A surface that mixes exposed hydrocarbon with charged groups poses an awkward chemical problem: a binder has to cover the one without stripping the other of water and leaving it unpaired. The site considered here, on the molybdopterin synthase sulfur carrier subunit from the Terrabacteria group, is such a surface, and the binder is a nanobody. All structures and changes in binding described below are computed, not measured.

The target sequence is: MNKKSYQKLNMEIEVLFFASYREKAGVKSYFFEISAGSNLKELIYKIVQKFPKLHSDPTKIVAAINEEFSDQSQILCEGDIVALIPPVSGGSK

The starting nanobody is: QLQLVESGGGLVQAGGSMRLSCAASRNEDLISMGWHRQAPGKQRELVAKIMGGYTRYADSVKGRFTISRDNTKNTVYLQMNSLKVEDTAVYYCAAFDTPDFERYWGQGTQVTVSS

Folding the sequences together gives this model.
């Protein structure tokens, strides 16, 4: 109990890519390491740095955390799964 | 449209085992797949789901049921062990599809556990 000097160090988030995002990323999923207490915006920034082809205005990327749409200010927790949701029909490339 | 086809239901004695399968009609576009069930006179409830590497189970089935997914076939399985009469229900496959992020349901398969 008293040996915890590493609380809130880093956490691992699985990111899932679908449809056009999967094509642009070249993979189905990727695990990102981010600081504990980080929000979705910070994660999205790391995602577009790793996968620059995602049409990276990071402010325009829509994501779901654990099957629920979330705004980018949402704080992430250990074990969260983030799905990047490509634009709905008519707008995707 | 996405179609989900369940198989494997039927009659089983209490204490027995049964495996349900659900095949999706499309390739690898599914965010998650899982199972819900509805017993007579009750609300439909989550049984198990899998999304990425994450699984979640209802408390009433933990330790007895195991969900797994074969992404090469877009198929999810529910292994049900140590079945109880209260597990009797219609079991529905569910999936979230992309890009519309919509939930789809199968038609259901009856599981009946007799004592």
């Amino acid at each position: 109990m008293n040996k915890k000097s590493y609380q809130k160090l880093n956490m691992e988030i699985e990111v899932l890519f679908f449809a056009s995002y999967r094509e642009k990323a070249g993979v189905k999923s990727y695990f990102f390491e981010i600081s504990a207490g980080s929000n979705l915006k910070e994660l999205i920034y790391k995602i577009v740095q790793k996968f620059p082809k995602l049409h990276s205005d990071p402010t325009k990327i829509v994501a779901a955390i654990n099957e629920e749409f979330s705004d980018q200010s949402q704080i992430l927790c250990e074990g969260d799964i983030v799905a990047l949701i490509p634009p709905v029909s008519g707008g995707s490339k | 449209q996405l179609q989900l086809v369940e198989s494997g239901g039927g009659l089983v004695q209490a204490g027995g085992s049964m495996r349900l399968s659900c095949a999706a009609s499309r390739n690898e576009d599914l965010i998650s797949m899982g199972w819900h069930r509805q017993a007579p006179g009750k609300q439909r409830e989550l049984v198990a789901k899998i999304m990425g590497g994450y699984t979640r189970y209802a408390d009433s089935v933990k330790g007895r049921f195991t969900i797994s997914r074969d992404n090469t076939k877009n198929t999810v399985y529910l292994q049900m062990n140590s079945l109880k009469v209260e597990d009797t229900a219609v079991y529905y496959c569910a999936a979230f599809d992309t890009p519309d992020f919509e939930r789809y349901w199968g038609q259901g398969t009856q599981v009946t556990v007799s004592s």

Residues are numbered sequentially along each chain, not by an antibody scheme. Initially, the binder's Ser32, Lys49, Met51, Phe96 and Arg103 gather around target Glu67, while its Ile31 and Thr98 rest on target Phe18.

The first trial puts leucine in place of Ile31 in CDR1 and serine in place of Gly53 in CDR2, and binding is predicted to improve greatly. Leu31 keeps the contact with target Phe18 and also reaches target Glu67. Ser53 retains the backbone hydrogen bond to target Glu14 and adds one through its side chain. Either gain could be responsible, and both replacements are carried forward.

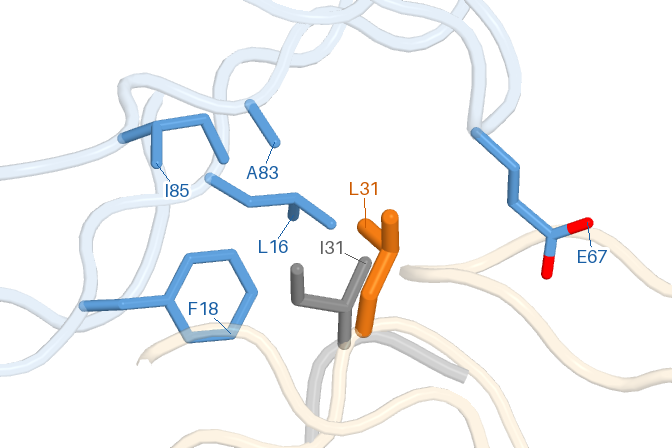
Leucine (orange) in place of Ile31 (gray), with target residues including Phe18 and Glu67 in blue. Only one of the repeated predictions is pictured each time, with dashes for its possible hydrogen bonds; some don't hold up in repeat predictions, and the text doesn't count them.

Introduced into this design, leucine in place of Phe101 in CDR3 is a predicted improvement. The smaller side chain gives up target Ala64 but stays against Glu68, Phe69 and Ile85. Nearby, Thr98 gains target Ile85 and Pro99 gains target Val88, although Arg103 loses its salt bridge to target Glu67. The loop may settle more comfortably around leucine, which is retained.

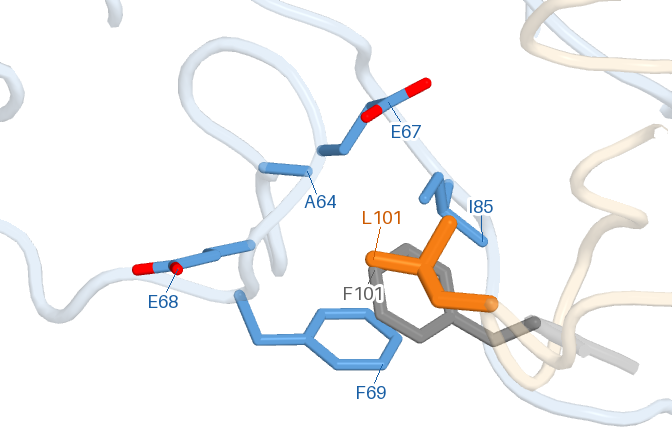
Leucine in place of Phe101, beside target Ala64, Glu68, Phe69 and Ile85.

With phenylalanine in place of Asp29 in CDR1 and leucine in place of Pro99 in CDR3, the modelled complex seems far more loosely bound. Asp29 lies against target Phe18 and Ala19, hydrogen-bonds to the latter's backbone and pairs with target Arg22; phenylalanine keeps only Phe18. Leu99 leaves target Val88, and the binder's Glu28 loses its own salt bridge to Arg22. Neither replacement is kept.

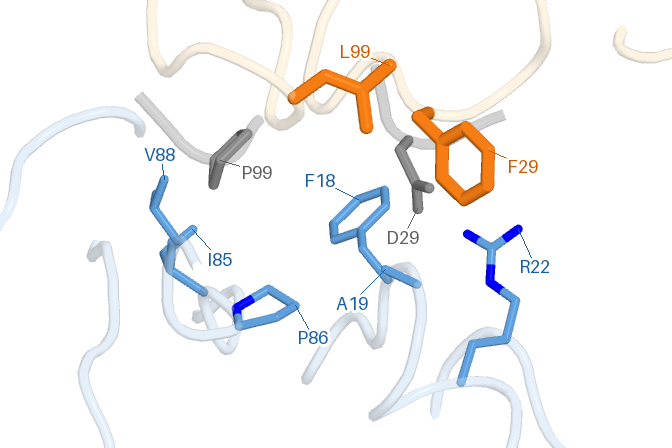
Phenylalanine in place of Asp29 and leucine in place of Pro99, with target Phe18, Arg22 and Val88.

For valine in place of Asp29 alone, the prediction is severely impaired binding. Valine only grazes target Phe18 and cannot reproduce the polar contacts, and Glu28 again parts from target Arg22. A branched, nonpolar side chain may unsettle this stretch of loop, so aspartate stays.

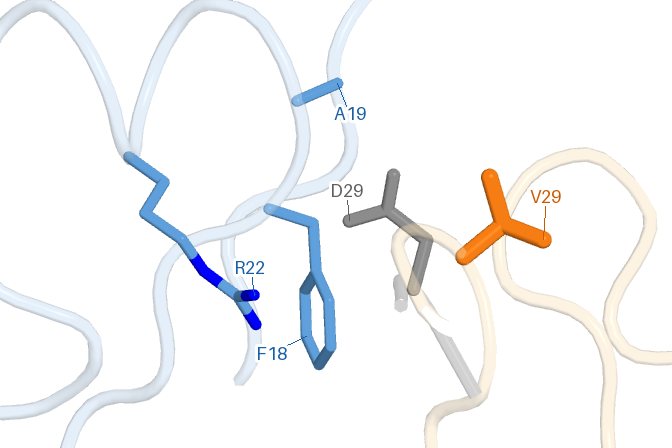
Valine in place of Asp29, near target Phe18, Ala19 and Arg22.

If tyrosine is put in place of Glu28 and threonine in place of Ser32, both in CDR1, binding is expected to be badly compromised. Tyr28 trades the salt bridge to target Arg22 for no lasting contact. Thr32 still hydrogen-bonds to target Glu67 and now presses against it, while Lys49 ceases to pack there. Lost charge or crowding by the added methyl could be responsible, and both replacements are dropped.

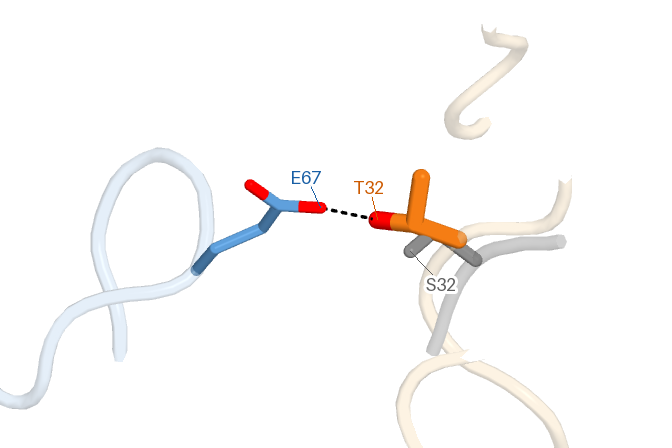
Threonine in place of Ser32, beside target Glu67.

Together, tyrosine in place of Leu30 in CDR1 and valine in place of Met51 in CDR2 are a large setback for predicted binding. Leu30 only brushes target Phe18, whereas Met51 lies across target Asn66, Glu67 and Ile81. Valine may be too short for that role, but the discarded variant cannot be placed reliably on the target, so its contacts are unknown.

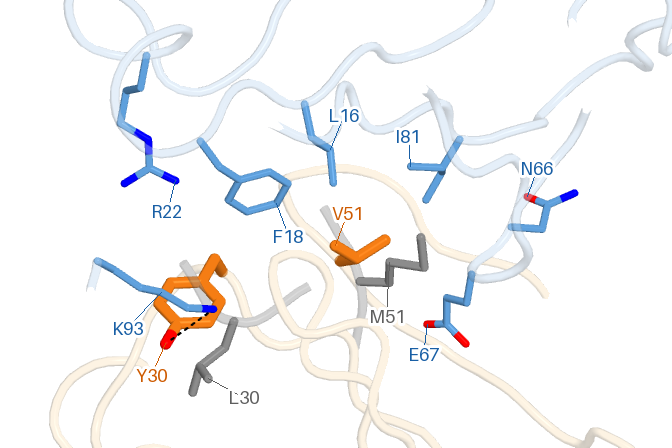
Valine in place of Met51 and tyrosine in place of Leu30, with target Phe18, Asn66, Glu67 and Ile81.

With methionine in place of Asp29 and arginine in place of Leu31, the computed complex appears much less tightly bound. The pair removes the carboxylate facing target Arg22 and puts a charge where leucine meets target Phe18. Either could be costly, though no dependable binding geometry emerges to show how, and neither is adopted.

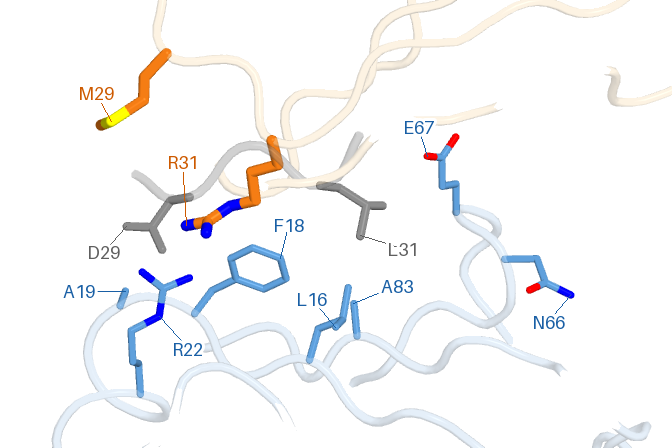
Arginine in place of Leu31 and methionine in place of Asp29, with target Phe18, Arg22 and Glu67.

For leucine in place of Pro99 and phenylalanine in place of Leu101, the calculation gives essentially unaltered binding. The contact with target Val88 disappears, but Phe101 regains target Ala64 and Arg103 again pairs with target Glu67. These changes may offset one another, and the best design so far stands.

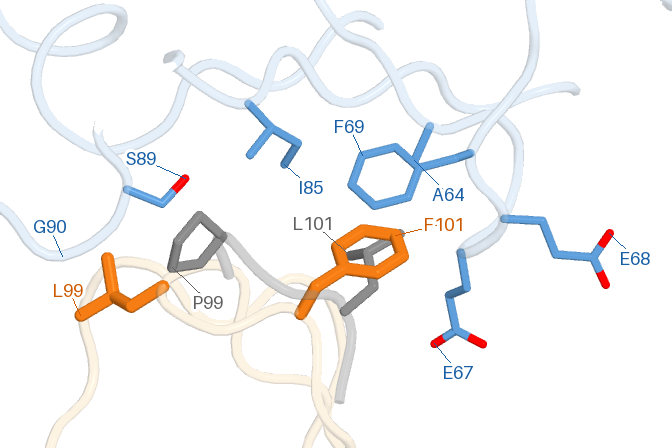
Phenylalanine in place of Leu101 and leucine in place of Pro99, with target Ala64, Phe69 and Ile85.

If tryptophan stands in place of Asp29, binding is predicted to suffer. The indole rests on target Ala19 but forfeits the backbone hydrogen bond there, along with the contacts to target Phe18 and Arg22. Bulk seems a poor substitute at this polar spot, and the replacement is set aside.

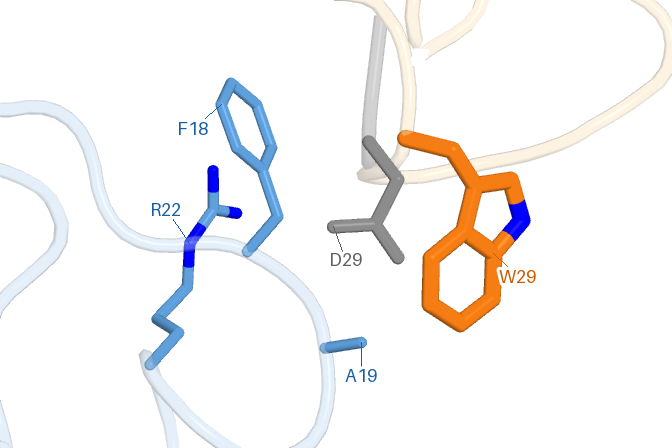
Tryptophan in place of Asp29, near target Phe18, Ala19 and Arg22.

Leucine in place of Met51 is a neutral change for modelled binding. It covers target Asn66, Glu67 and Ile81 as methionine does, suggesting that an aliphatic chain of similar size suffices without sulfur. Methionine remains.

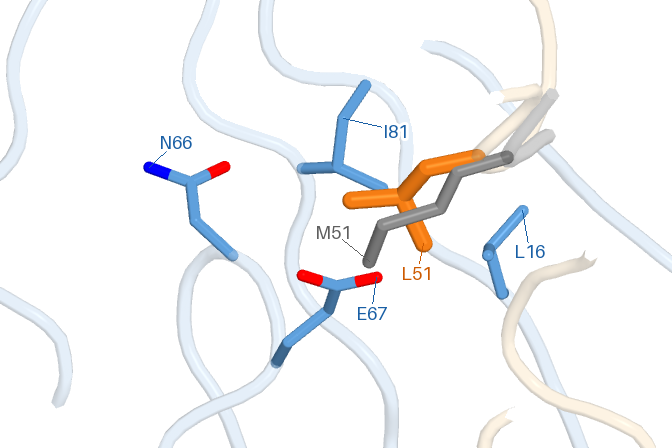
Leucine in place of Met51, beside target Asn66, Glu67 and Ile81.

With tyrosine in place of Met51 and glutamate in place of Pro99, the predicted complex looks far looser. Tyr51 keeps methionine's partners and adds hydrogen bonds to the backbone of target Asn66 and Glu67. However, Glu99 scarcely reaches target Val88, Phe96 comes away from target Glu67, and Leu101 from target Glu68. The ring may displace its neighbours, or the acid may suit the nonpolar valine poorly; the pair is rejected.

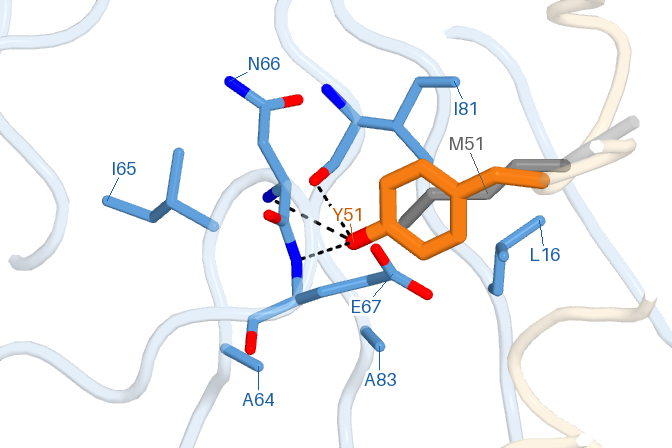
Tyrosine in place of Met51, with target Asn66, Glu67 and Ile81.

For isoleucine in place of Leu30 and arginine in place of Tyr54 in CDR2, the prediction is improved binding. Position 30 remains marginal to target Phe18. Arg54 preserves tyrosine's contact with target Ile81 and extends to target Gly79, donating a hydrogen bond to its backbone. That is a plausible source of the gain, although the replacements are not tested separately. Both enter the best design so far.

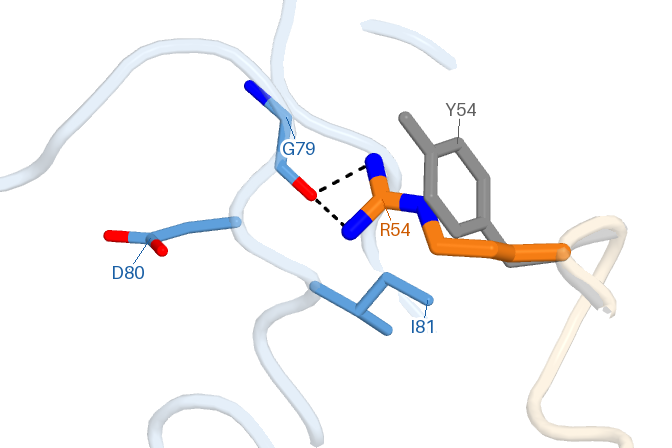
Arginine in place of Tyr54, beside target Gly79, Asp80 and Ile81.

If valine is put in place of Thr98 and leucine in place of Pro99, binding is expected to stay much the same. Val98 holds target Phe18 and exchanges target Ile85 for Pro86, while Leu99 leaves target Val88 and skims Ala19. Nonpolar contact seems merely redistributed, and neither is taken forward.

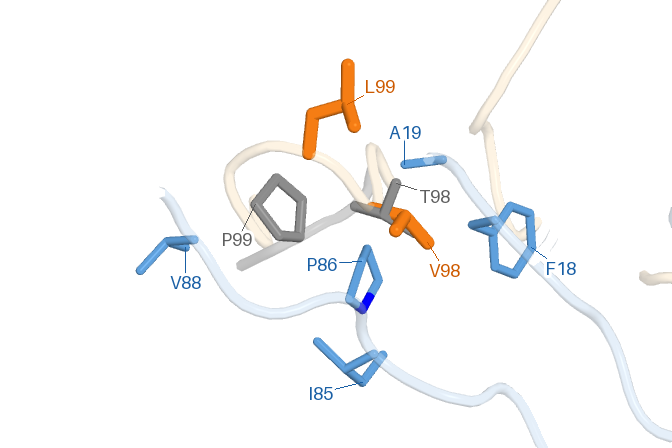
Valine in place of Thr98 and leucine in place of Pro99, with target Phe18, Ile85, Pro86 and Val88.

Introduced together, glutamate in place of Asp29 and tyrosine in place of Leu31 are a predicted setback. Glu29 preserves aspartate's interactions. Tyr31 leaves target Phe18 for a broader patch including Leu16 and Ala83, with new hydrogen bonds to the target backbone, while Leu101 loses target Ile85. The lost packing may outweigh these additions, and the pair is not kept.

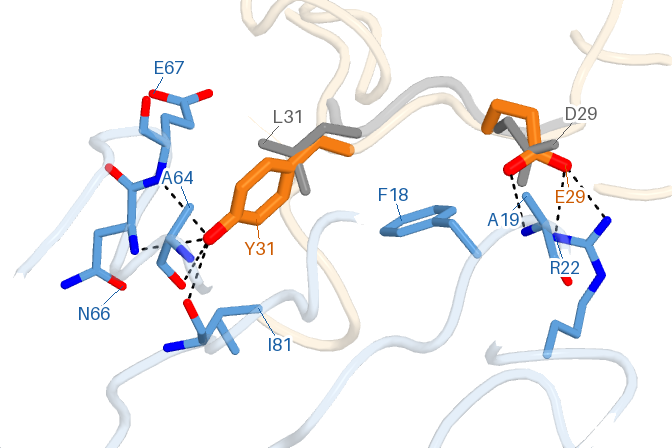
Tyrosine in place of Leu31 and glutamate in place of Asp29, with target Phe18, Arg22, Asn66 and Glu67.

With aspartate in place of Leu31 and arginine in place of Lys49 in CDR2, the modelled complex seems much more weakly held. Leu31 normally touches target Phe18 and Glu67, and Lys49 forms a salt bridge with that glutamate. An acid at position 31 might repel it, but without a trustworthy structure this is conjecture. Both are discarded.

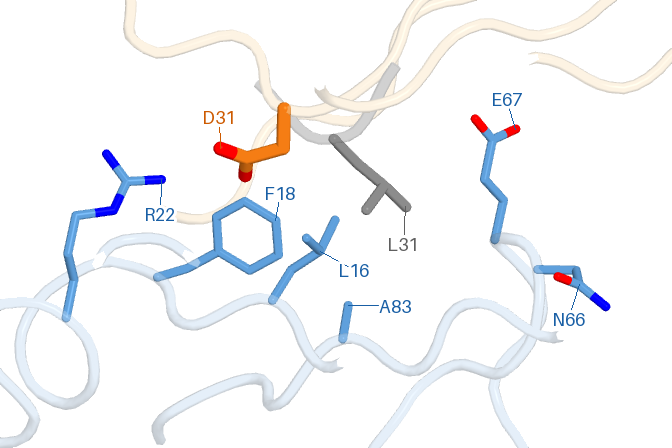
Aspartate in place of Leu31, with target Leu16, Phe18 and Glu67.

For tyrosine in place of Ser53 and valine in place of Asp100 in CDR3, the calculation gives impaired binding. Tyr53 lies against target Glu14 and Phe31 and keeps the backbone hydrogen bond, but loses serine's side-chain bond to Glu14. Position 100 hardly meets the target in either form. The missing bond may matter, though an effect of valine cannot be excluded, and neither is retained.

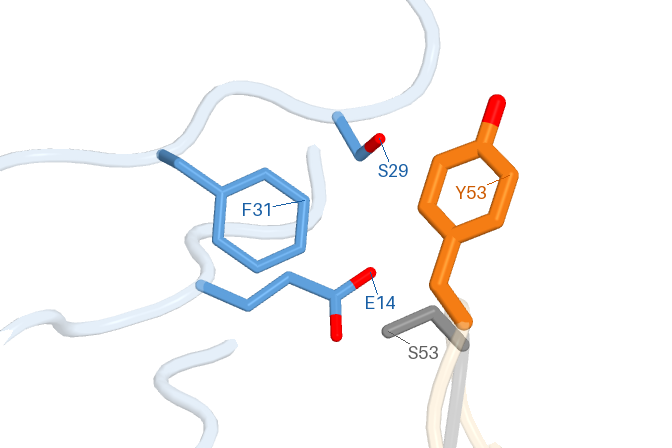
Tyrosine in place of Ser53, near target Glu14 and Phe31.

If arginine stands in place of Leu101, predicted binding is largely untouched. Arginine stays against target Phe69, gives up packing with target Glu68 and Ile85, and hydrogen-bonds to the Ile85 backbone instead. The exchange appears roughly even, and leucine stays.

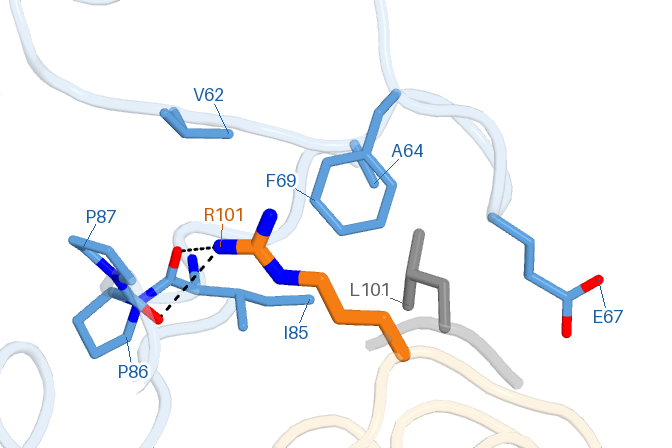
Arginine in place of Leu101, beside target Phe69 and Ile85.

Tyrosine in place of Leu101 is a setback for computed binding. The ring keeps target Phe69 and Ile85, swaps packing against Glu68 for Ala64 and Glu67, and hydrogen-bonds to the backbone of both target glutamates. These contacts do not explain the decline, and tyrosine is not adopted.

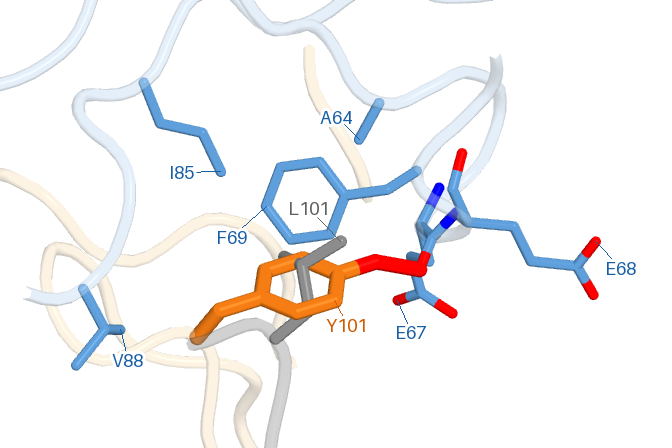
Tyrosine in place of Leu101, with target Glu67, Glu68, Phe69 and Ile85.

With glycine in place of Asp29, the modelled complex seems about as tightly bound. Glycine loses the salt bridge to target Arg22 and the hydrogen bond to target Ala19, and only glances off target Phe18. Those interactions therefore appear dispensable, and the penalties for valine and tryptophan probably reflect the difficulty of accommodating their side chains. Aspartate is kept.

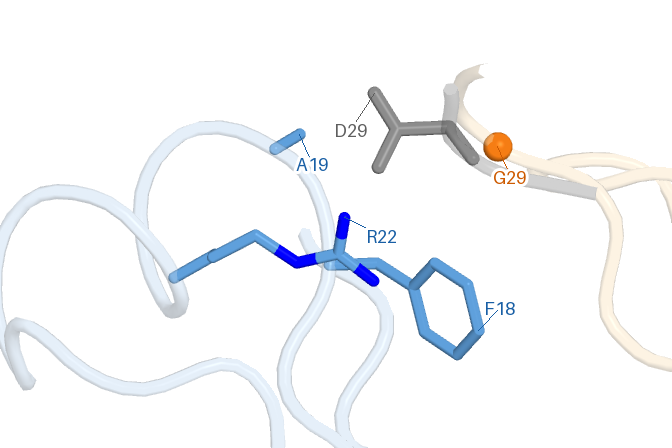
Glycine in place of Asp29, near target Phe18, Ala19 and Arg22.

The best design overall carries Ile30, Leu31, Ser53, Arg54 and Leu101. It is predicted to bind far better than the starting nanobody, and its interface is modelled with confidence.

Its sequence is: QLQLVESGGGLVQAGGSMRLSCAASRNEDILSMGWHRQAPGKQRELVAKIMGSRTRYADSVKGRFTISRDNTKNTVYLQMNSLKVEDTAVYYCAAFDTPDLERYWGQGTQVTVSS

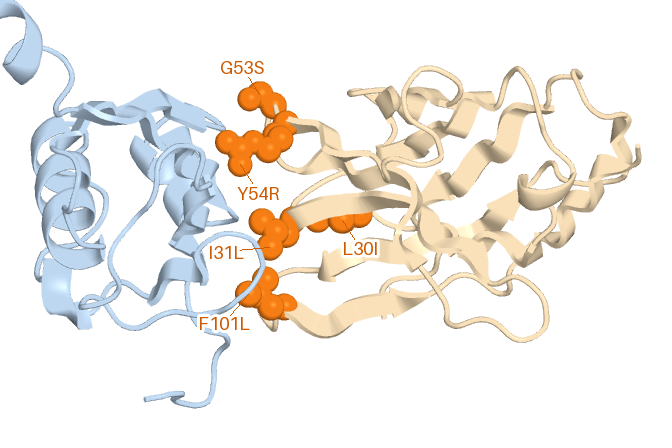
The final complex, with the target pale blue, the binder pale orange and side chains that differ from the start as orange spheres.

The predictions favor a binder that covers the target's nonpolar residues with moderately sized side chains: leucine at 31 against target Phe18, methionine or leucine at 51 against target Ile81, and leucine at 101 against target Phe69 and Ile85, where arginine is also tolerated. Around these, the favored design supplies polar partners: Ser32 and Lys49 for target Glu67, Glu28 for target Arg22, Ser53 for target Glu14 and Arg54 for the backbone of target Gly79. The evidence for these partners, and for Leu31, comes only from paired replacements. Binder position 29 does best with aspartate or glycine, while 98 and 99 allow some nonpolar variation.

The predictions disfavor branched or bulky hydrophobic residues at 29 and tyrosine at 101 and, less certainly, charge at 31 or tyrosine at 31, 51 and 53. On this surface, the extra contacts made by a larger side chain are no assurance of stronger predicted binding.